Side-chain substitutions in a minibinder against a DUF309 domain-containing protein

A phenylalanine of the target, met by both the first and the last helix of the binder, marks the binding site on this DUF309 domain-containing protein from Sulfolobaceae. It belongs to a broad surface of aromatic and aliphatic side chains, bordered by polar and acidic ones. The binder has 69 residues and four helices. All structures and binding outcomes described here are computed, and none comes from an experiment.

Target sequence, possibly a single domain of the protein: MRKRHILLYPPTIEVKNLHKINIVDIRRCKYTEIDIIDDPQKVIKILGNPIKIINVNEEKESFPNLFFNCRFWEAHEVLEKIWITEMNEKRKKYLQALILLCASMIHYLKGHEKVSDDLLNKALSLISELPEDLLPLFYISLTLNS

Starting binder sequence: MKFKNLSRKELFKFLSLMIAVGYVLSDKDIPESIKRELKKEIRKGSPKAIDILMSVASEEVKDFFKMFD

This is the structural model for those sequences.
């Protein structure tokens, strides 16, 4: 089975001539992520050396590290794995809200503004259903509290 | 909850701050005294809570929040 790799490039890299490569997705935010099920050397021959080559099956990056590096697709995948096995009803709802937040940003970055807004509102709706002791920032920012 | 009048940017910032606080509170390497102070300032709705959060946040987290300046 071919392994999935993500190659990280600078956000401004020009991405051309990848038509012979089995591409899962190309995502651009803090990095340009070239997400493939193929040999990473095929990408390197065309685009040059990446900042990093990630073997997706071997990566153990935590959700906050992924999220705060704007790797929202991978952050979304990590949360889904945790969410599937989560048995605590309130924690599962919190995880679902975070999954929707990541999905909202993914769609926003692809220009799907309406879908992004709907997902963000759903995430906030779930957050509003949780007890305040699980939502430590609800009342922290004067600009967020009326 | 009063989220109705916040822009998308403000809502995203709010939820991102929530994530950052949750991970600070879960981080075993951060002193309990700092976690207690953070919780105290959060309960008050104090802007000092953000200062405390940033004092222990990684450079990557601090850089992330610069997009909202």
């Amino acid at each position: 089975m071919r392994k999935r790799h993500i190659l990280l490039y600078p956000p401004t890299i020009e991405v051309k001539n990848l038509h012979k490569i089995n591409i899962v997705d190309i995502r651009r935010c803090k990095y340009t992520e070239i997400d493939i099920i193929d040999d990473p050397q095929k990408v390197i021959k065309i685009l040059g050396n990446p900042i990093k080559i990630i073997n997706v099956n071997e990566e153990k990056e935590s959700f906050p590290n992924l999220f705060f590096n704007c790797r929202f697709w991978e952050a979304h995948e990590v949360l889904e794995k945790i969410w599937i096995t989560e048995m605590n009803e309130k924690r599962k709802k919190y995880l679902q809200a975070l999954i929707l937040l990541c999905a909202s940003m993914i769609h926003y970055l692809k220009g799907h503004e309406k879908v992004s807004d709907d997902l963000l509102n759903k995430a906030l709706s779930l957050i509003s259903e949780l007890p305040e002791d699980l939502l430590p920032l609800f009342y922290i920012s004067l600009t967020l509290n009326s | 909850m009063k989220f109705k009048n916040l822009s998308r940017k403000e809502l995203f910032k709010f939820l991102s701050l929530m994530i950052a606080v949750g991970y600070v509170l879960s981080d075993k390497d951060i002193p309990e005294s700092i976690k207690r102070e953070l919780k105290k300032e959060i309960r008050k709705g104090s802007p000092k809570a953000i200062d405390i959060l940033m004092s222990v946040a990684s450079e990557e987290v601090k850089d992330f929040f610069k997009m909202f300046d």

Helix 1 of the starting binder supplies most of the interface, and helix 4 joins it around target F68. Each mutant carries one substitution in the binder and is compared with the template, the best design up to that point. The starting design is the first template.

I50V shortens a helix 3 side chain that rests against target I140. Predicted binding is essentially unchanged, and the template keeps I50. The valine makes no lasting contact with the target, while binder Y23 gains a hydrogen bond to target N65. The contact with I140 appears to be dispensable.

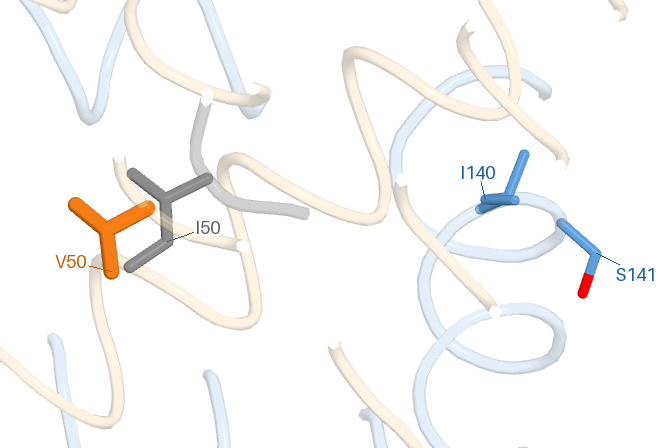
I50V beside target I140 and S141, with the old side chain in gray, the new one in orange and target residues in blue. The close-ups each come from a single predicted structure, whose polar contacts are dashed; a bond that most other predictions lack is treated as absent in the text.

R8E reverses the charge of a helix 1 residue that lies against target Y108 and forms salt bridges with target E113 and D117. The mutant is predicted to bind worse, so R8 stays. The glutamate touches target L120 and D117, bringing two negative charges close together. Trading salt bridges for repulsion is the likely cause.

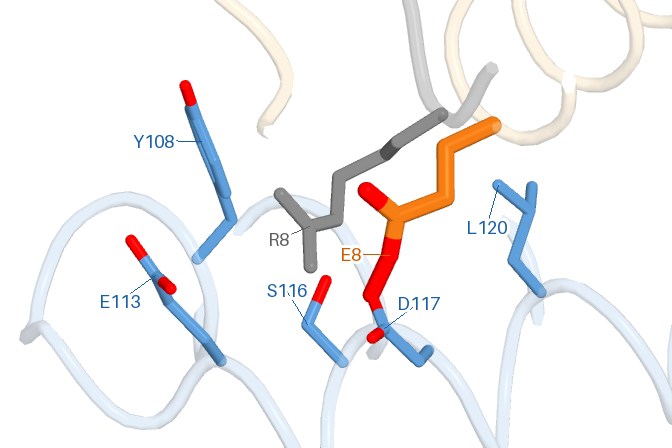
R8E with target Y108, E113, D117 and L120.

In helix 4, E60Q neutralizes a glutamate that only grazes target F68 and N69. Predicted affinity is about the same, and the substitution is not kept. The glutamine settles against both residues and hydrogen-bonds to the backbone of target N65. The binder also shifts, and its F3 and F14 leave target F138, which may offset the new contacts.

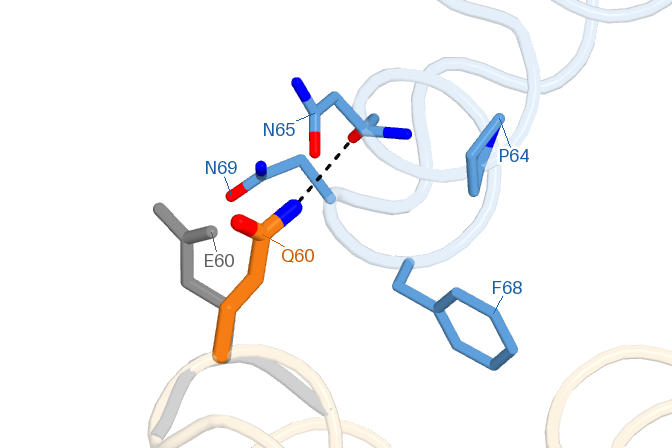
E60Q with target P64, N65, F68 and N69.

L25M replaces a helix 1 leucine that has no consistent contact with the target. Predicted binding remains level, and L25 is retained. The methionine reaches target I140 as the binder shifts, while binder F14 loses target L137 and F138. Here too, touching I140 seems to bring little net benefit.

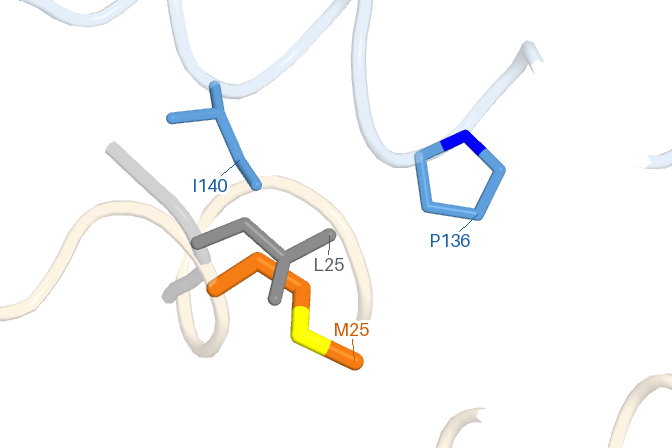
L25M near target P136 and I140.

I42A removes most of a helix 2 side chain that leans on the target loop residues P136 and L137. The substitution is predicted to improve binding, and this mutant becomes the template. The alanine has no steady partner on the target in this model. The binder repositions, bringing its M18 to target L135 and its E60 to target N69, while its F3 and F14 leave target F138. Less bulk beside the loop may let the helices seat better, although the contacts alone do not explain the result.

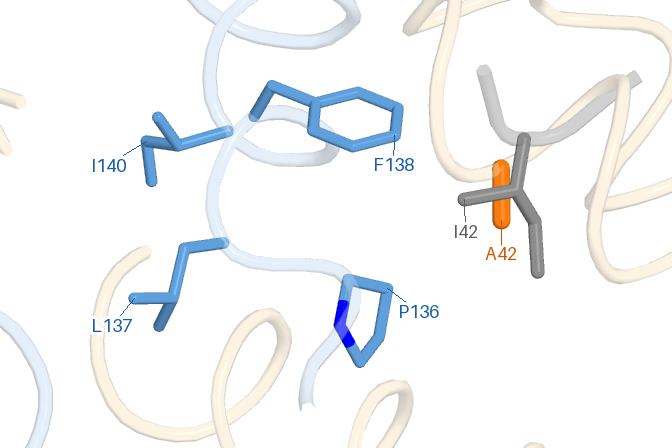
I42A with target P136, L137, F138 and I140.

F64V puts a small branched residue in place of a helix 4 ring that lies among target F67, F68, C70 and F72. The result is a large predicted loss, and F64 stays. Of that cluster, valine reaches only F68. The binder shifts, and its S16 also loses target F67. Valine is probably too small to cover this aromatic patch.

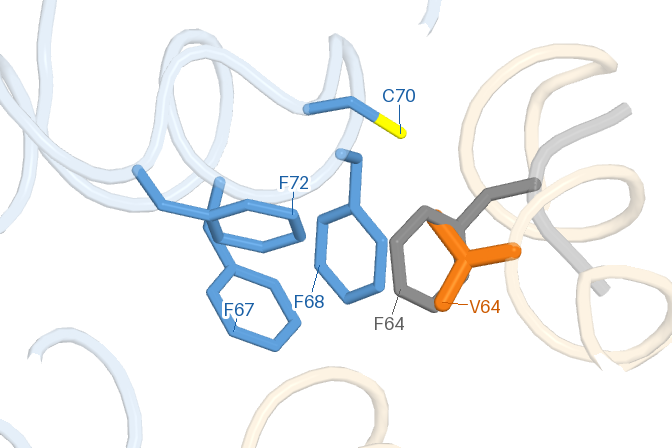
F64V with target F67, F68, C70 and F72.

S16G deletes a small helix 1 side chain that sits against target F67. Predicted binding is reduced, and the template keeps the serine. Glycine only brushes target F67 and F68, and binder F12 moves away from target F67 and F72 toward S104 and Y108. The lost packing may be responsible, as may the tendency of glycine to destabilize a helix.

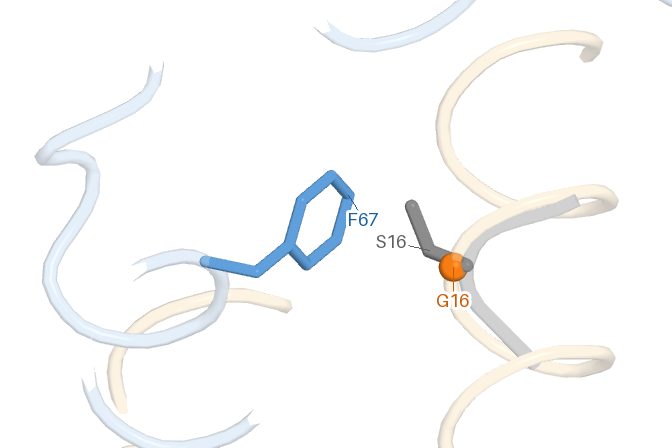
S16G beside target F67.

F12Y adds a hydroxyl to a helix 1 ring that contacts target F67, F72, L101 and M105. Predicted affinity is higher, and the template now carries both I42A and F12Y. As the binder shifts, the ring keeps target L101 and M105 but exchanges F67 and F72 for S104, Y108 and L120. The tyrosine hydrogen-bonds to both the side chain and the backbone of target S104. It probably suits this spot because it satisfies a polar partner while still filling hydrophobic surroundings.

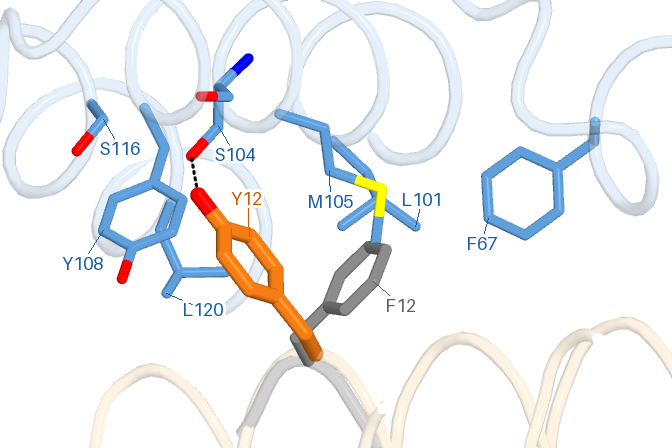
F12Y with target F67, L101, S104, M105, Y108 and L120.

Farther along helix 1, Y23Q replaces a ring that touches target F63 and P64. The mutant is predicted to bind about equally well and is not adopted. Glutamine holds on to P64 but not F63, suggesting that the ring's contact with F63 contributes little.

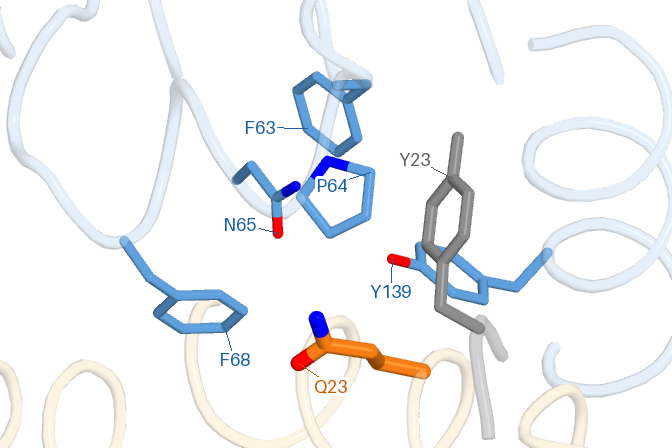
Y23Q with target F63, P64, N65, F68 and Y139.

L11K introduces a charge where a helix 1 leucine meets target L120 and L124. Predicted binding is unchanged, and L11 remains. The lysine touches both leucines and adds a hydrogen bond to target N121. Its hydrocarbon stem apparently stands in for leucine, with no clear advantage from the polar tip.

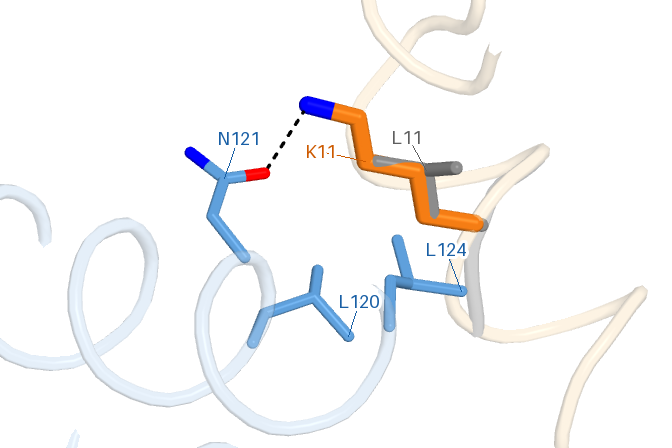
L11K with target L120, N121 and L124.

F64I places isoleucine at the helix 4 position whose ring spans target F67, F68, C70 and F72. Predicted affinity is much lower, so the phenylalanine is kept. Isoleucine still touches the three target rings but misses C70, and binder F65 loses target F68. Together with F64V, this suggests that hydrophobicity is not enough and that the patch favors the reach and flat face of an aromatic ring.

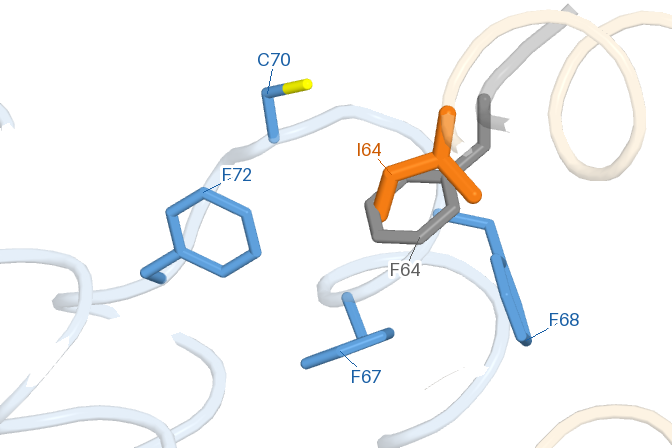
F64I with target F67, F68, C70 and F72.

Y12K replaces the tyrosine that hydrogen-bonds to target S104 and nestles among target L101, M105, Y108 and L120. This mutant is predicted to bind far worse and is discarded. The binder shifts, and the lysine keeps M105, Y108 and L120 and forms a salt bridge with target D117, but it loses L101 and S104. The new charge pair seems a poor exchange for the ring and its hydrogen bonds.

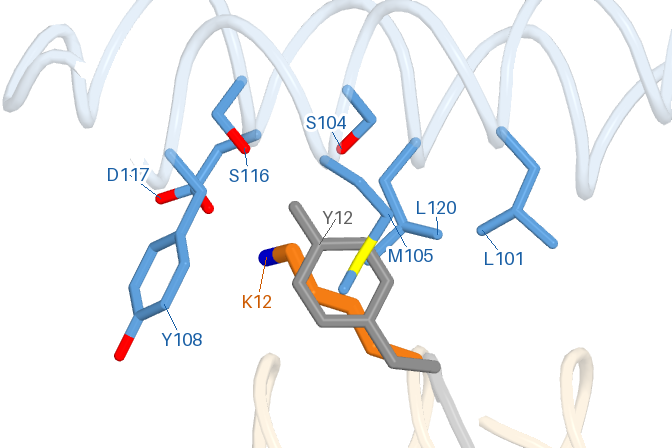
Y12K with target L101, S104, M105, Y108, D117 and L120.

L11I changes the branching of the side chain lying against target L120 and L124. There is no appreciable change in predicted affinity, and the template keeps leucine. Isoleucine contacts the same two residues. As with lysine, a stretch of aliphatic carbon appears sufficient here.

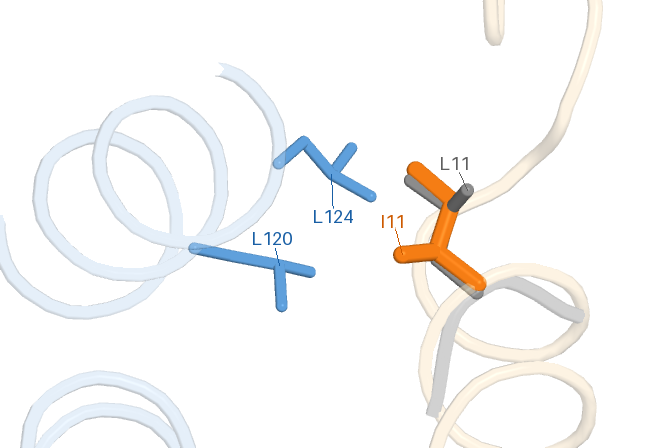
L11I beside target L120 and L124.

E10D shortens an acidic helix 1 residue that has no regular partner on the target. Predicted binding stays much the same, and E10 is retained. The aspartate only skims target L144 and N145, consistent with a position at the margin of the interface.

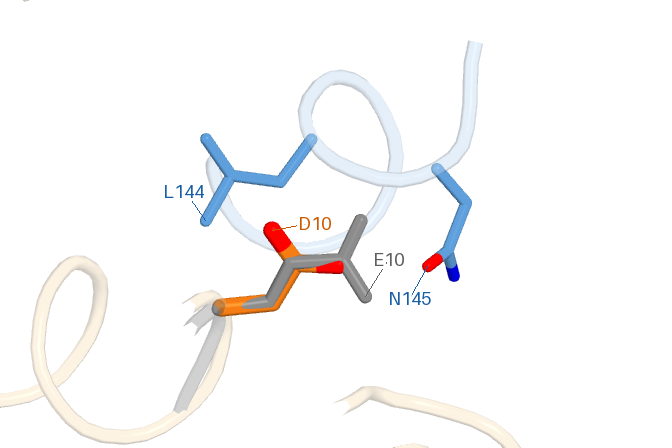
E10D near target L144 and N145.

I19Q puts an amide in place of a helix 1 isoleucine surrounded by target F63, F67, F68 and L98. It is predicted to impair binding severely, and I19 stays. Glutamine keeps F68 and L98, reaches target Y139 and hydrogen-bonds to target Y94, but gives up F63 and F67. The binder shifts, and its Y12 loses target Y108. The hydrogen bond probably cannot repay the cost of placing a polar group in so hydrophobic a pocket.

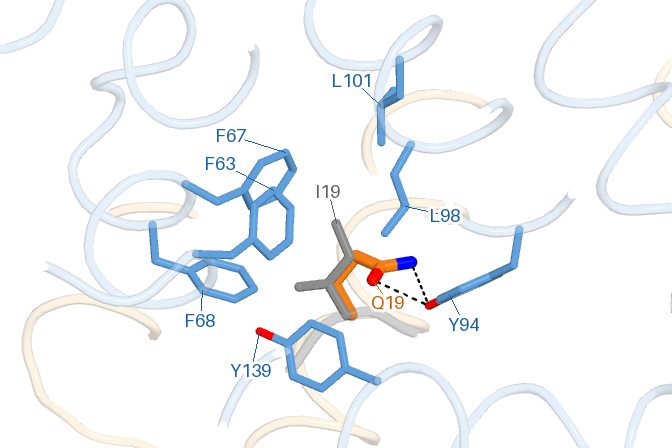
I19Q with target F63, F67, F68, Y94, L98 and Y139.

V21L enlarges a helix 1 side chain that touches target L137. The outcome is neither a predicted gain nor a predicted loss, and the template stands. Leucine contacts target P136 instead, apparently trading one loop contact for another of similar value.

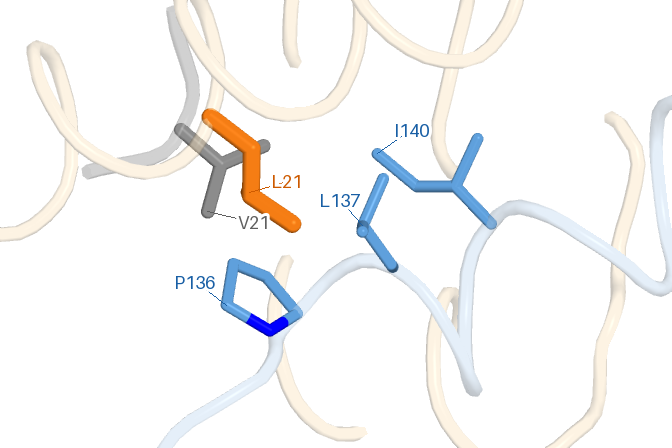
V21L with target P136, L137 and I140.

Y12R puts arginine in place of the ring that sits among target L101, M105, Y108 and L120 and bonds to target S104. Predicted binding is reduced, and Y12 is kept. Arginine hydrogen-bonds to target S104 and S116 and forms a salt bridge with target D117, but loses L101 and the bond to the S104 backbone. Binder R8 meanwhile gives up its own salt bridge to D117 and its contact with Y108. Retaining a bond to S104 may explain why arginine costs less than lysine, though neither reproduces the packing of the ring.

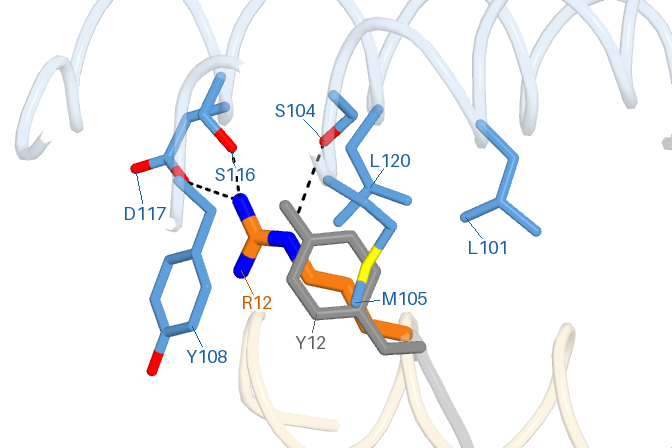
Y12R with target L101, S104, Y108, S116 and D117.

V21A trims the helix 1 valine next to target L137. Predicted affinity is similar to that of the template, which keeps V21. Alanine makes only glancing contact with target L137 and I140, so the packing of the valine seems to matter little.

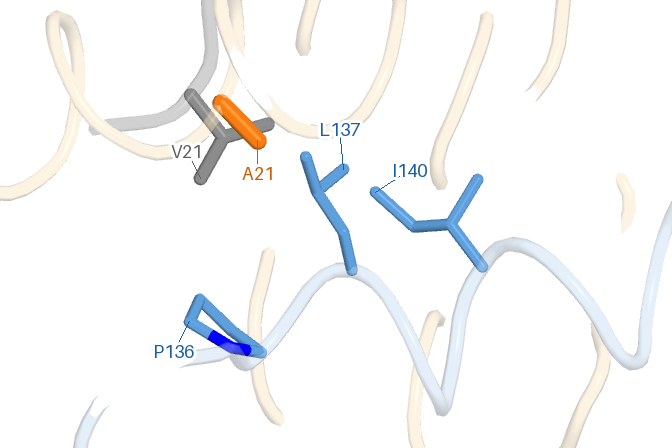
V21A with target P136, L137 and I140.

V21I adds one carbon to the same valine beside target L137. Predicted binding is effectively unchanged, and the substitution is not carried forward. The binder shifts, leaving the isoleucine without a persistent contact and taking binder M18 off L137. This position appears to tolerate aliphatic side chains of different sizes.

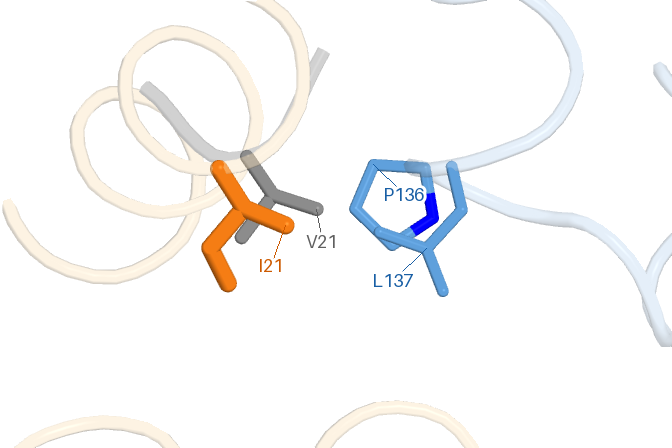
V21I near target P136 and L137.

The best design overall carries I42A and F12Y. It is predicted to bind far better than the starting design, and its interface is modelled with confidence. In this model binder A42 touches target P136, and binder E60 hydrogen-bonds to target N69.

Final binder sequence: MKFKNLSRKELYKFLSLMIAVGYVLSDKDIPESIKRELKKEARKGSPKAIDILMSVASEEVKDFFKMFD

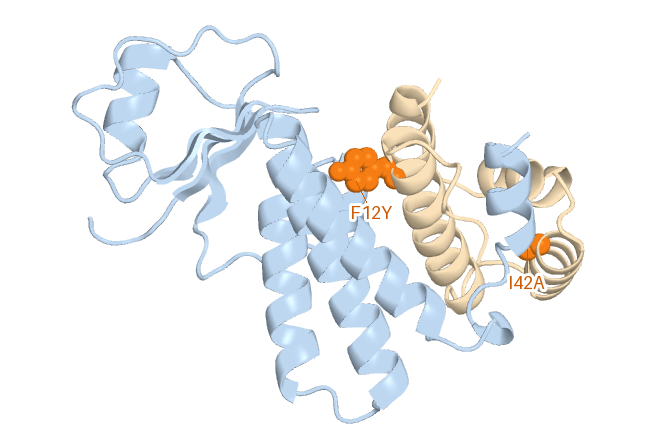
The whole final complex, with the target in pale blue, the binder in pale orange and the substituted side chains Y12 and A42 as orange spheres.

The predictions favor a binder anchored at positions 12, 19 and 64. Position 12 does best with tyrosine, whose ring lies among target L101, M105, Y108 and L120 while its hydroxyl bonds to target S104. Position 19 favors a hydrophobic side chain such as isoleucine in the pocket of target F63, F67, F68 and L98. Position 64 favors phenylalanine across target F67, F68, C70 and F72. In support, the models prefer arginine to glutamate at position 8 near target D117, serine to glycine at position 16 against target F67, and alanine to isoleucine at position 42 beside the target loop at P136.

Binder positions 10, 11, 21, 23, 25, 50 and 60 accept the substitutions tried with little predicted effect. The changes to avoid are a negative charge facing target D117, glycine at position 16, a smaller branched side chain at 64, a polar one at 19 and a flexible, positively charged one at 12. At positions 12 and 19, a new hydrogen bond or salt bridge is not predicted to make up for lost hydrophobic packing.